Substitutions in a nanobody against a Cucurbita bHLH96-like protein

The target is the transcription factor bHLH96-like from Cucurbita, and the sequence used may be a single domain of it. The site lies along a helix near the C-terminus and the edge of a neighboring strand. All structures and effects on binding described here are computed, and none has been tested by experiment.

Target sequence: MASTDRSNSSNPNNVIDIEVSMAECHARIKIRCRKFPKQLRKIVSGLHSLRLTVLQLNVSTAHQIALYSFTLKVEEDCALCSEEEISRGVYQLLCRIQEEAFSV

Starting nanobody (VHH): QVQLQESGGGLEQPGGSLRLSCATSGVTSGIPLYGWYRQAPGKQRELVATFAEGVPPDYADFVEGRFTISRDNAKNTVYLQMNGLRPEDTAVYYCHAAKFTGRGRRAEQYWGQGTQVTVSS

A model of the two together, with the target as the first chain:
Amino acid sequence: MASTDRSNSSNPNNVIDIEVSMAECHARIKIRCRKFPKQLRKIVSGLHSLRLTVLQLNVSTAHQIALYSFTLKVEEDCALCSEEEISRGVYQLLCRIQEEAFSV
Amino acid sequence: QVQLQESGGGLEQPGGSLRLSCATSGVTSGIPLYGWYRQAPGKQRELVATFAEGVPPDYADFVEGRFTISRDNAKNTVYLQMNGLRPEDTAVYYCHAAKFTGRGRRAEQYWGQGTQVTVSS
Repeated sequence: MASTDRSNSSNPNNVIDIEVSMAECHARIKIRCRKFPKQLRKIVSGLHSLRLTVLQLNVSTAHQIALYSFTLKVEEDCALCSEEEISRGVYQLLCRIQEEAFSV
Repeated sequence: QVQLQESGGGLEQPGGSLRLSCATSGVTSGIPLYGWYRQAPGKQRELVATFAEGVPPDYADFVEGRFTISRDNAKNTVYLQMNGLRPEDTAVYYCHAAKFTGRGRRAEQYWGQGTQVTVSS
């Protein structure tokens, strides 16, 4: 097993789960992650920058965990062509957003 | 099983340069998102940079254009080129990989043991 840092409990990456499915010009994304201030607004902005237009959004929270469910239009100029590419791009976006929240 | 091993850390003067290397092995499917994180004494681990095929590199604001993440696929190695080093860059630097198997499932995360970077005059 690759080494696990003993400070893992403070690392936001350990609680990020992303599920992506695509059909034609649409994607459905479900995100389970820790809840942080302004996180949803930053996610929506980041998705639009990736040329994924939000059509529908459901938010559910329990304790300190947020569940975001997005239905997105994949714009013609979107550079992300597969569920795997979208997953990596969204994961990268979440890592940045949560790192900014920790750094204060 | 993905394994990550960092090297290239050391002592450097302000304004100097270092190149960190992360040897990767055990990547059998999927293209990981690679990253460099750092942790200074008494601080939380923070993101430095991320990279993957098909996804533009991303850098923390504090990098200010001084660092470059890259990968040599032939050598299975991820690099962090660090220029313009400052004392506040002093930290243990960790290589990270997040792997998706194409099903849009939870990322499998892997960490290296870390390499120390110390910047002081």

Numbering runs sequentially along each chain and follows no antibody scheme. At the start, binder Leu33, Ala98, Phe100 and Ala107 gather around target Tyr91. CDR2 lies across target Gln92, binder Asp58 and Asp61 form salt bridges with target Arg96, and binder Arg106 pairs with target Asp17 on the strand. Each step makes substitutions in the running best and is compared with it.

Step 1. p.Glu53Tyr/p.Gly104Met scores below the starting design. Binder Glu53 in CDR2 only grazes target Arg88, and Gly104 in CDR3 skims target Ile18, Glu19 and Val20. The variant cannot be placed reliably, so its contacts are unknown. Both substitutions add largely nonpolar bulk beside charged target residues, a possible mismatch, but their effects cannot be separated.

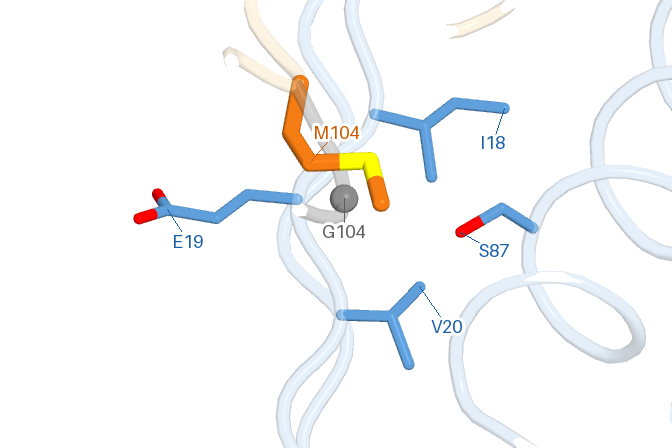
Binder p.Gly104Met near target Ile18, Glu19, Val20 and Ser87, with the old side chain gray, the new one orange and target residues blue. Throughout, dashed lines are the polar contacts of just the one model drawn; the text follows the consensus of the predictions, so the two can differ.

Step 2. With p.Asp58Phe/p.Phe100Tyr, the nanobody is expected to be a weaker binder. Binder Asp58 in CDR2 rests against target Gln92 and pairs with Arg96, while Phe100 in CDR3 sits against target Ser87, Arg88 and Tyr91. The variant has no dependable binding geometry. Phenylalanine cannot form the salt bridge, and tyrosine adds a hydroxyl that needs room and a partner, so either could be responsible.

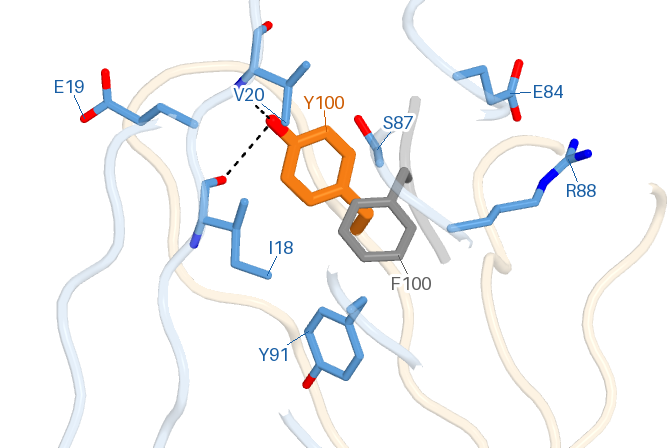
Binder p.Phe100Tyr with target Glu84, Ser87, Arg88, Tyr91 and the nearby strand.

Step 3. p.Tyr110Thr underperforms in silico. Binder Tyr110, at the end of CDR3, has only a glancing contact with target Ala2, yet the threonine variant yields no trustworthy complex. So small a contact does not explain the result.

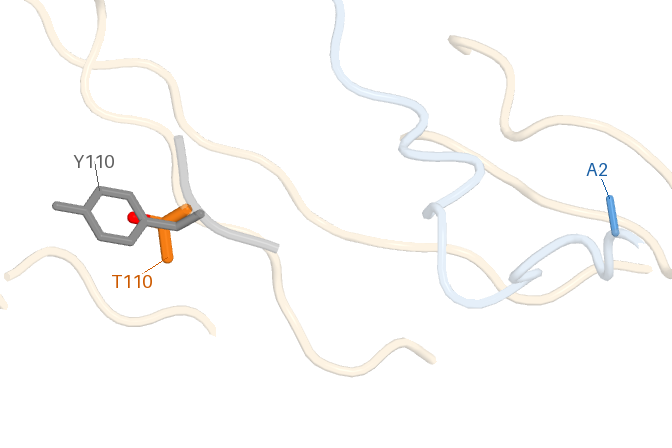
Binder p.Tyr110Thr beside target Ala2.

Step 4. p.Tyr110Arg, at the same position, scores below the running best. Arginine is long and charged where threonine is short and neutral, but the placement is again uncertain. Both lack the aromatic ring, which may support the nanobody's own CDR3 more than it engages target Ala2. The starting design remains the running best.

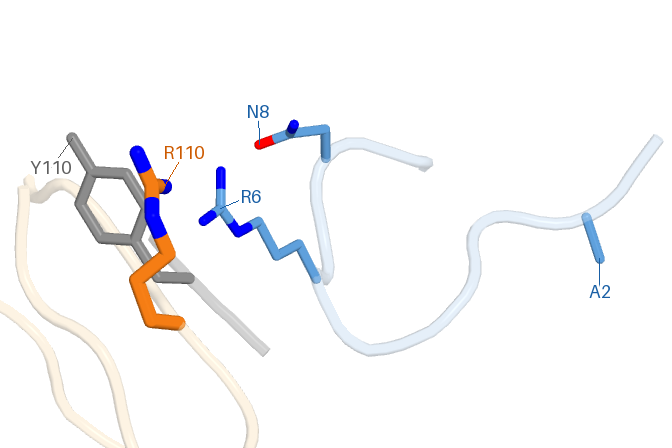
Binder p.Tyr110Arg with target Ala2, Arg6 and Asn8.

Step 5. p.Glu53Ser scores about level with the running best. Where binder Glu53 brushes target Arg88, Ser53 makes a backbone hydrogen bond to it. The nanobody shifts, however, and target Arg96 loses both its hydrogen bond to the backbone of binder Tyr59 and its salt bridge with binder Asp61. Gain and losses may cancel, and the acid at position 53 appears dispensable. The serine is not kept.

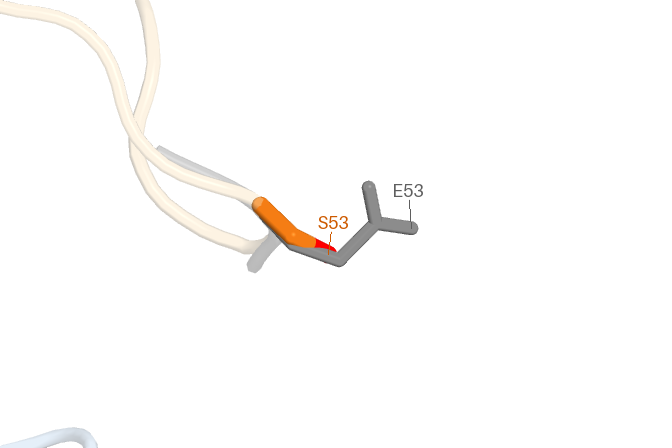
Binder p.Glu53Ser, with no target residue close enough to be drawn.

Step 6. p.Pro57Asn outperforms the running best in silico. Proline and asparagine at this CDR2 position both make only marginal contact with target Gln92. The nanobody repositions and gives up the salt bridge from its Asp61 to target Arg96, so the contacts do not account for the gain. Removing the proline ring frees the backbone and may let CDR2 settle more comfortably. Asn57 is carried forward.

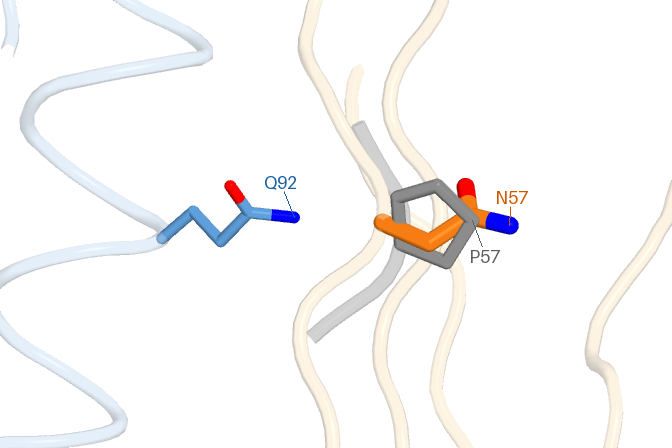
Binder p.Pro57Asn next to target Gln92.

Step 7. The p.Thr101Val/p.Gly104Arg variant is expected to be a much stronger binder. In CDR3, neither Thr101 nor Val101 holds a consistent contact with the target. Gly104 only skirts target Ile18 and Glu19, whereas Arg104 lies against Asp17 and Glu19, forms salt bridges with both, and makes a backbone-to-backbone hydrogen bond with Ile18. Binder Arg105 also gains close contact and a hydrogen bond with target Ser87, and the backbone of framework Leu47 bonds to target Arg96.

Alternating residues of a strand point the same way, so target Asp17 and Glu19 offer an acidic pair that suits a long, positive side chain, even with target Arg32 nearby. Arg104 is the likelier source of the gain, although it is not tested apart from Val101. Both join the running best.

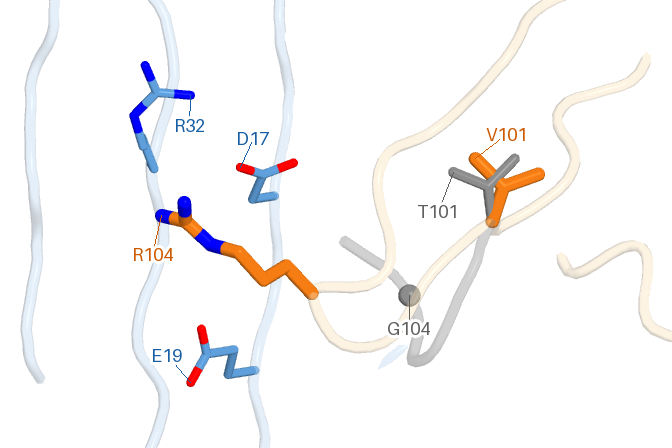
Binder p.Thr101Val/p.Gly104Arg with target Asp17, Glu19 and Arg32, the old binder laid onto the new pose.

Step 8. p.Asn57Ser/p.Arg106Gly scores far below the running best. Binder position 57 stays at the fringe of target Gln92. In CDR3, Arg106 leans on target Val15, while Gly106 offers just a backbone hydrogen bond to Asp17. The nanobody moves, regaining contacts from Thr50 to target Gln92 and from Tyr59 and Asp61 to target Arg96. Binder Leu47 loses its hold on target Cys95 and Arg96, and binder Arg105 its bond to target Ser87. A flexible glycine may loosen CDR3 along the strand, but the serine could also contribute. Neither is kept.

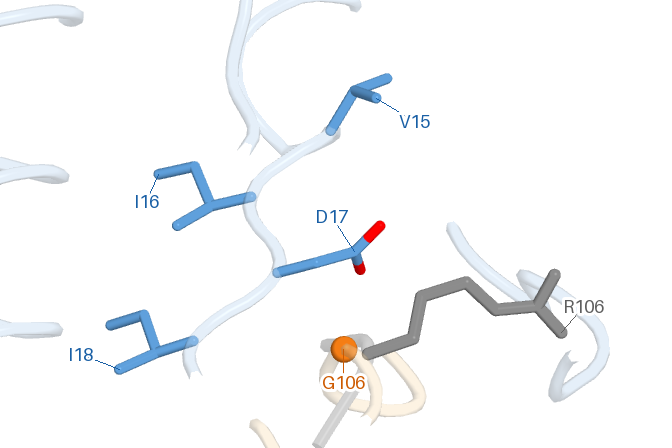
Binder p.Arg106Gly along target Val15, Ile16, Asp17 and Ile18.

Step 9. In silico, p.Thr50Val/p.Arg105Pro underperforms by a wide margin. Binder Thr50 in CDR2 hydrogen-bonds to target Gln92, and Arg105 in CDR3 bonds to and rests against target Ser87. No credible complex emerges for the variant. Valine has threonine's shape without its hydroxyl, and proline removes both the charge and the backbone NH in a loop that runs along a strand. Either loss could matter.

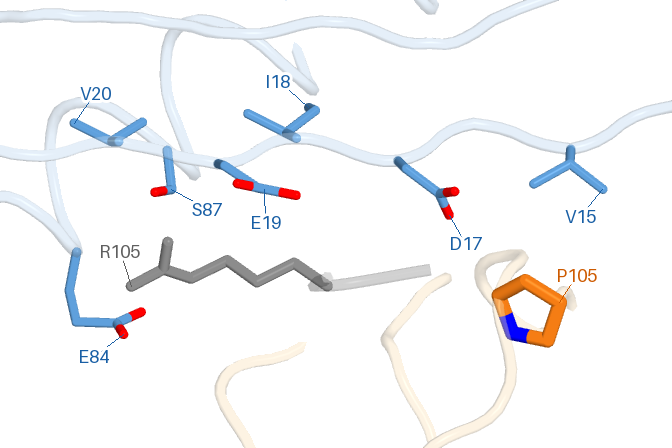
Binder p.Arg105Pro near target Asp17, Ile18, Glu84 and Ser87, the variant laid onto the earlier design's pose.

Step 10. p.Glu108Asp is expected to give a weaker binder. Glu108 in CDR3 lightly touches target Ser10, and the shorter Asp108 has no persistent partner. Larger losses appear elsewhere: binder Ala107 no longer pairs its backbone with target Ile16, and binder Leu47 loses its contacts with target Cys95 and Arg96. With the charge unchanged, the shorter side chain may be disturbing the shape of the loop. Glu108 stays.

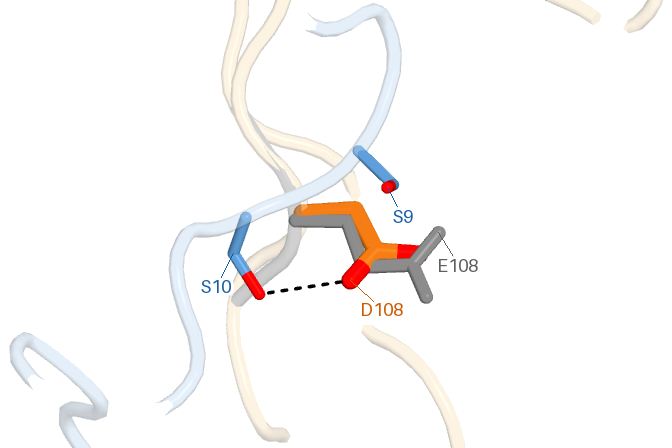
Binder p.Glu108Asp near target Ser9 and Ser10.

Step 11. p.Pro32Ala/p.Pro56Arg scores above the running best. In CDR1, Ala32 sits against target Arg88 as the proline does. In CDR2, Arg56 keeps the backbone hydrogen bond to target Gln92 and adds no salt bridge. The one gain is that binder Phe100 again lies against target Arg88. Relaxing the loops may improve their fit on the helix, but the contacts explain little and neither substitution can be credited alone. Both are carried forward.

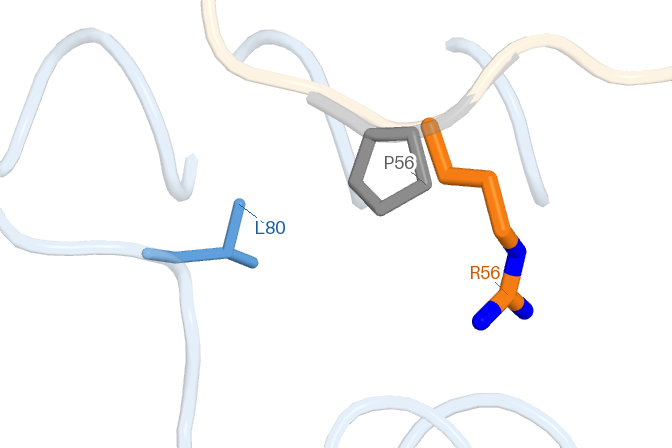
Binder p.Pro56Arg with target Leu80.

Step 12. A much weaker binder is expected from p.Ala52Phe/p.Asp58Glu. Binder Ala52 in CDR2 fits against target Arg88, and Asp58 contacts target Gln92 and pairs with Arg96. The variant's position on the target is unresolved. A phenyl ring may not fit where a methyl group does, and glutamate keeps the charge but moves it farther out.

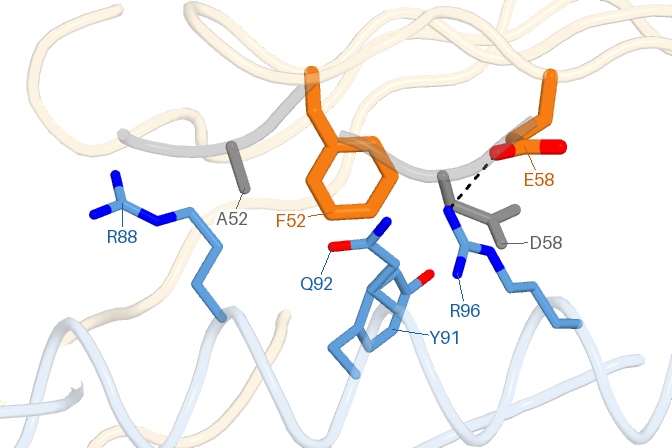
Binder p.Ala52Phe/p.Asp58Glu with target Arg88, Tyr91, Gln92 and Arg96.

Step 13. p.Ala52Met on its own scores far below the running best. The snug contact of binder Ala52 with target Arg88 gives way to a complex that cannot be modeled with confidence. Even a flexible large side chain is poorly tolerated, which suggests that space here is tight. Crowding could therefore explain step 12 as well, leaving the effect of Glu58 unknown. Ala52 stays.

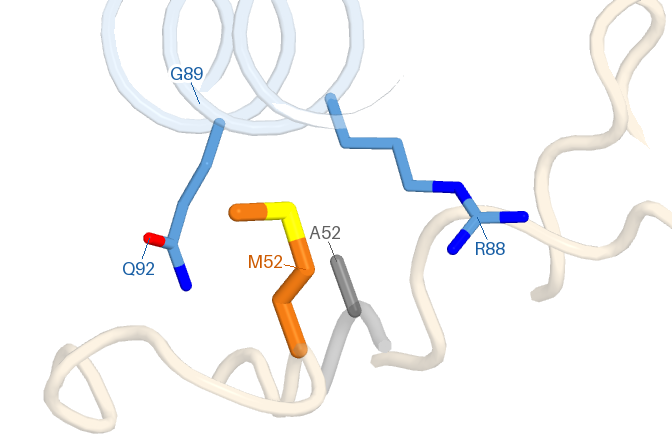
Binder p.Ala52Met against target Arg88, Gly89 and Gln92.

Step 14. p.Ala32Gln/p.Phe100Glu underperforms heavily in silico. Binder Ala32 and Phe100 both lie against target Arg88, and the phenyl ring also covers Ser87 and Tyr91. The variant finds no convincing placement. Glutamate might pair with an arginine, but it would surrender the ring's broad nonpolar contact, and glutamine may crowd position 32. Their shares of the loss are unknown.

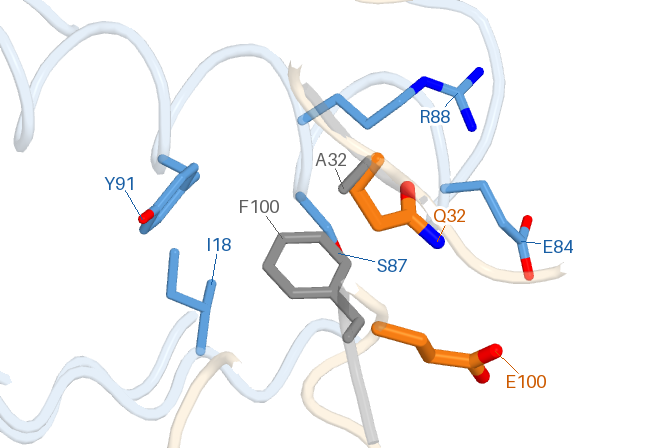
Binder p.Ala32Gln/p.Phe100Glu with target Glu84, Ser87, Arg88 and Tyr91, the variant laid onto the earlier design's pose.

Step 15. p.Leu33Asn scores below the running best. Leu33 in CDR1 nestles against target Tyr91 and Gln92. Asn33 contacts Arg88 and Tyr91 instead and hydrogen-bonds to the Arg88 backbone. Binder Thr50 and Tyr59 gain contacts with target Gln92 and Arg96 respectively, but binder Leu47 loses its bond to Arg96, and binder Arg104 no longer lies closely against target Asp17 and Glu19. The new polar bond apparently does not make up for leucine's nonpolar fit and the looser strand contact.

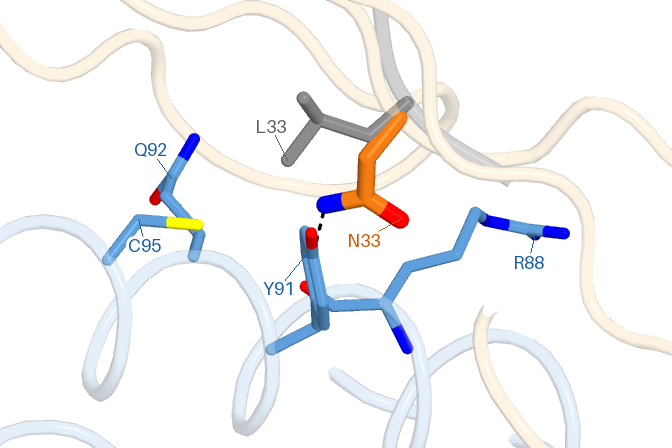
Binder p.Leu33Asn among target Arg88, Tyr91, Gln92 and Cys95.

Step 16. The nanobody carrying p.Arg105Ile is expected to be a weaker binder. In the running best, Arg105 links strand and helix: its backbone bonds to target Ile18, while its side chain forms a salt bridge with Glu84 and a hydrogen bond with Ser87. Ile105 keeps the backbone bond and rests on Ile18, but loses both helix partners. Binder Gln109 gains a hydrogen bond to target Tyr91, while binder Phe100 slips from target Arg88 and binder Arg104 loses contacts with target Asp17 and Ile18. Reach and polar bonding seem to count for more here than nonpolar contact.

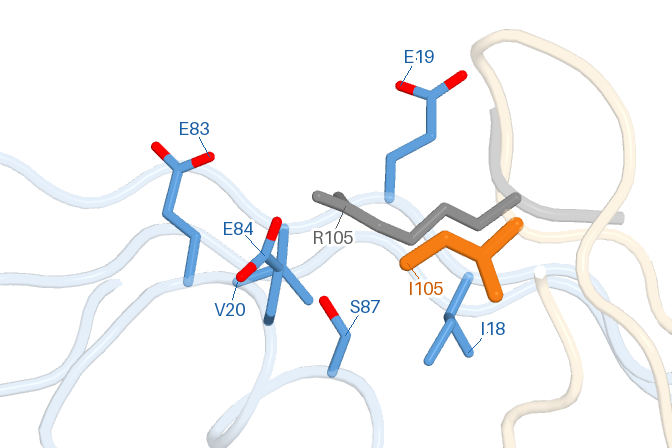
Binder p.Arg105Ile with target Ile18, Glu19, Glu84 and Ser87.

Step 17. p.Leu33Tyr/p.Asn57Ser underperforms the running best in silico. Binder Tyr33 keeps leucine's contacts with target Tyr91 and Gln92 and extends to Cys95, while position 57 loses its faint touch on Gln92. Binder Tyr37 and Arg45 now engage target Glu99, and binder Thr50 presses on target Gln92. Binder Leu47, however, loses its contact with target Cys95 and its backbone bonds to Arg96 and Glu99. The larger ring may displace the framework from the helix, though Ser57 is never tested alone and could share the blame. Neither is kept.

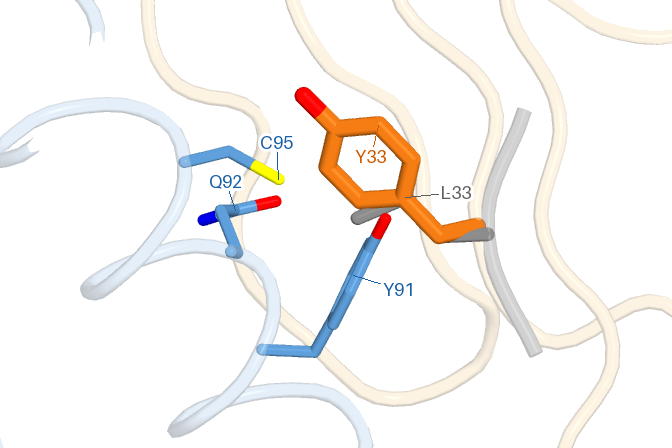
Binder p.Leu33Tyr with target Tyr91, Gln92 and Cys95.

The overall best is the design from step 11, p.Pro32Ala/p.Pro56Arg/p.Pro57Asn/p.Thr101Val/p.Gly104Arg. It is expected to be a much stronger binder than the starting nanobody, and its interface is modeled with confidence.

Final nanobody: QVQLQESGGGLEQPGGSLRLSCATSGVTSGIALYGWYRQAPGKQRELVATFAEGVRNDYADFVEGRFTISRDNAKNTVYLQMNGLRPEDTAVYYCHAAKFVGRRRRAEQYWGQGTQVTVSS

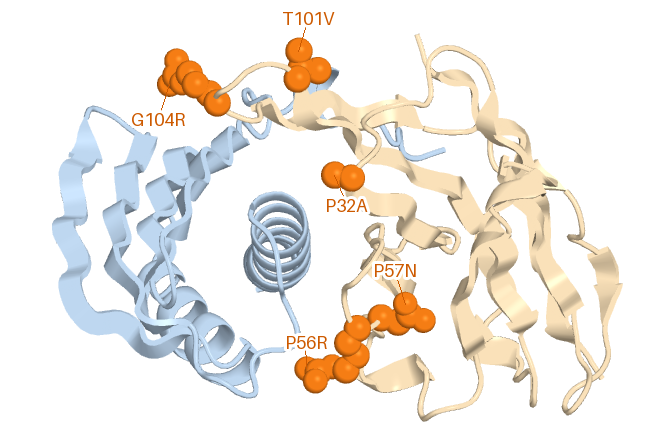
The whole final complex, with the target pale blue, the binder pale orange and the side chains that differ from the start as orange spheres.

The predictions favor a binder that holds the strand and the helix together. Along the strand, they favor arginines at binder positions 104 to 106: Arg104 for target Asp17 and Glu19, Arg105 reaching across to target Glu84 and Ser87, and Arg106 for target Val15 and Asp17. Backbone hydrogen bonds from CDR3 to target Ile16 and Ile18 accompany these side chains.

On the helix, the favored design covers target Tyr91 with nonpolar Leu33 and Phe100 and keeps small alanines at positions 32 and 52 against target Arg88. Binder Thr50 supplies a hydrogen bond to target Gln92, Asp58 supplies an acid for target Arg96, and framework Leu47 lies along target Cys95, Arg96 and Glu99. The preferences at positions 32, 50, 58, 100, 104 and 106 rest on contacts and paired substitutions, so they are less certain. Replacing proline is favored at position 57, and at 32 and 56 as a pair.

The predictions argue against bulk at position 52, asparagine at 33, and a side chain at 105 that cannot make polar contacts with the helix. They also discourage treating Glu108 and Tyr110 as free positions just because they scarcely meet the target. New contacts tend not to help when Leu47 or the CDR3 arginines lose their hold in exchange.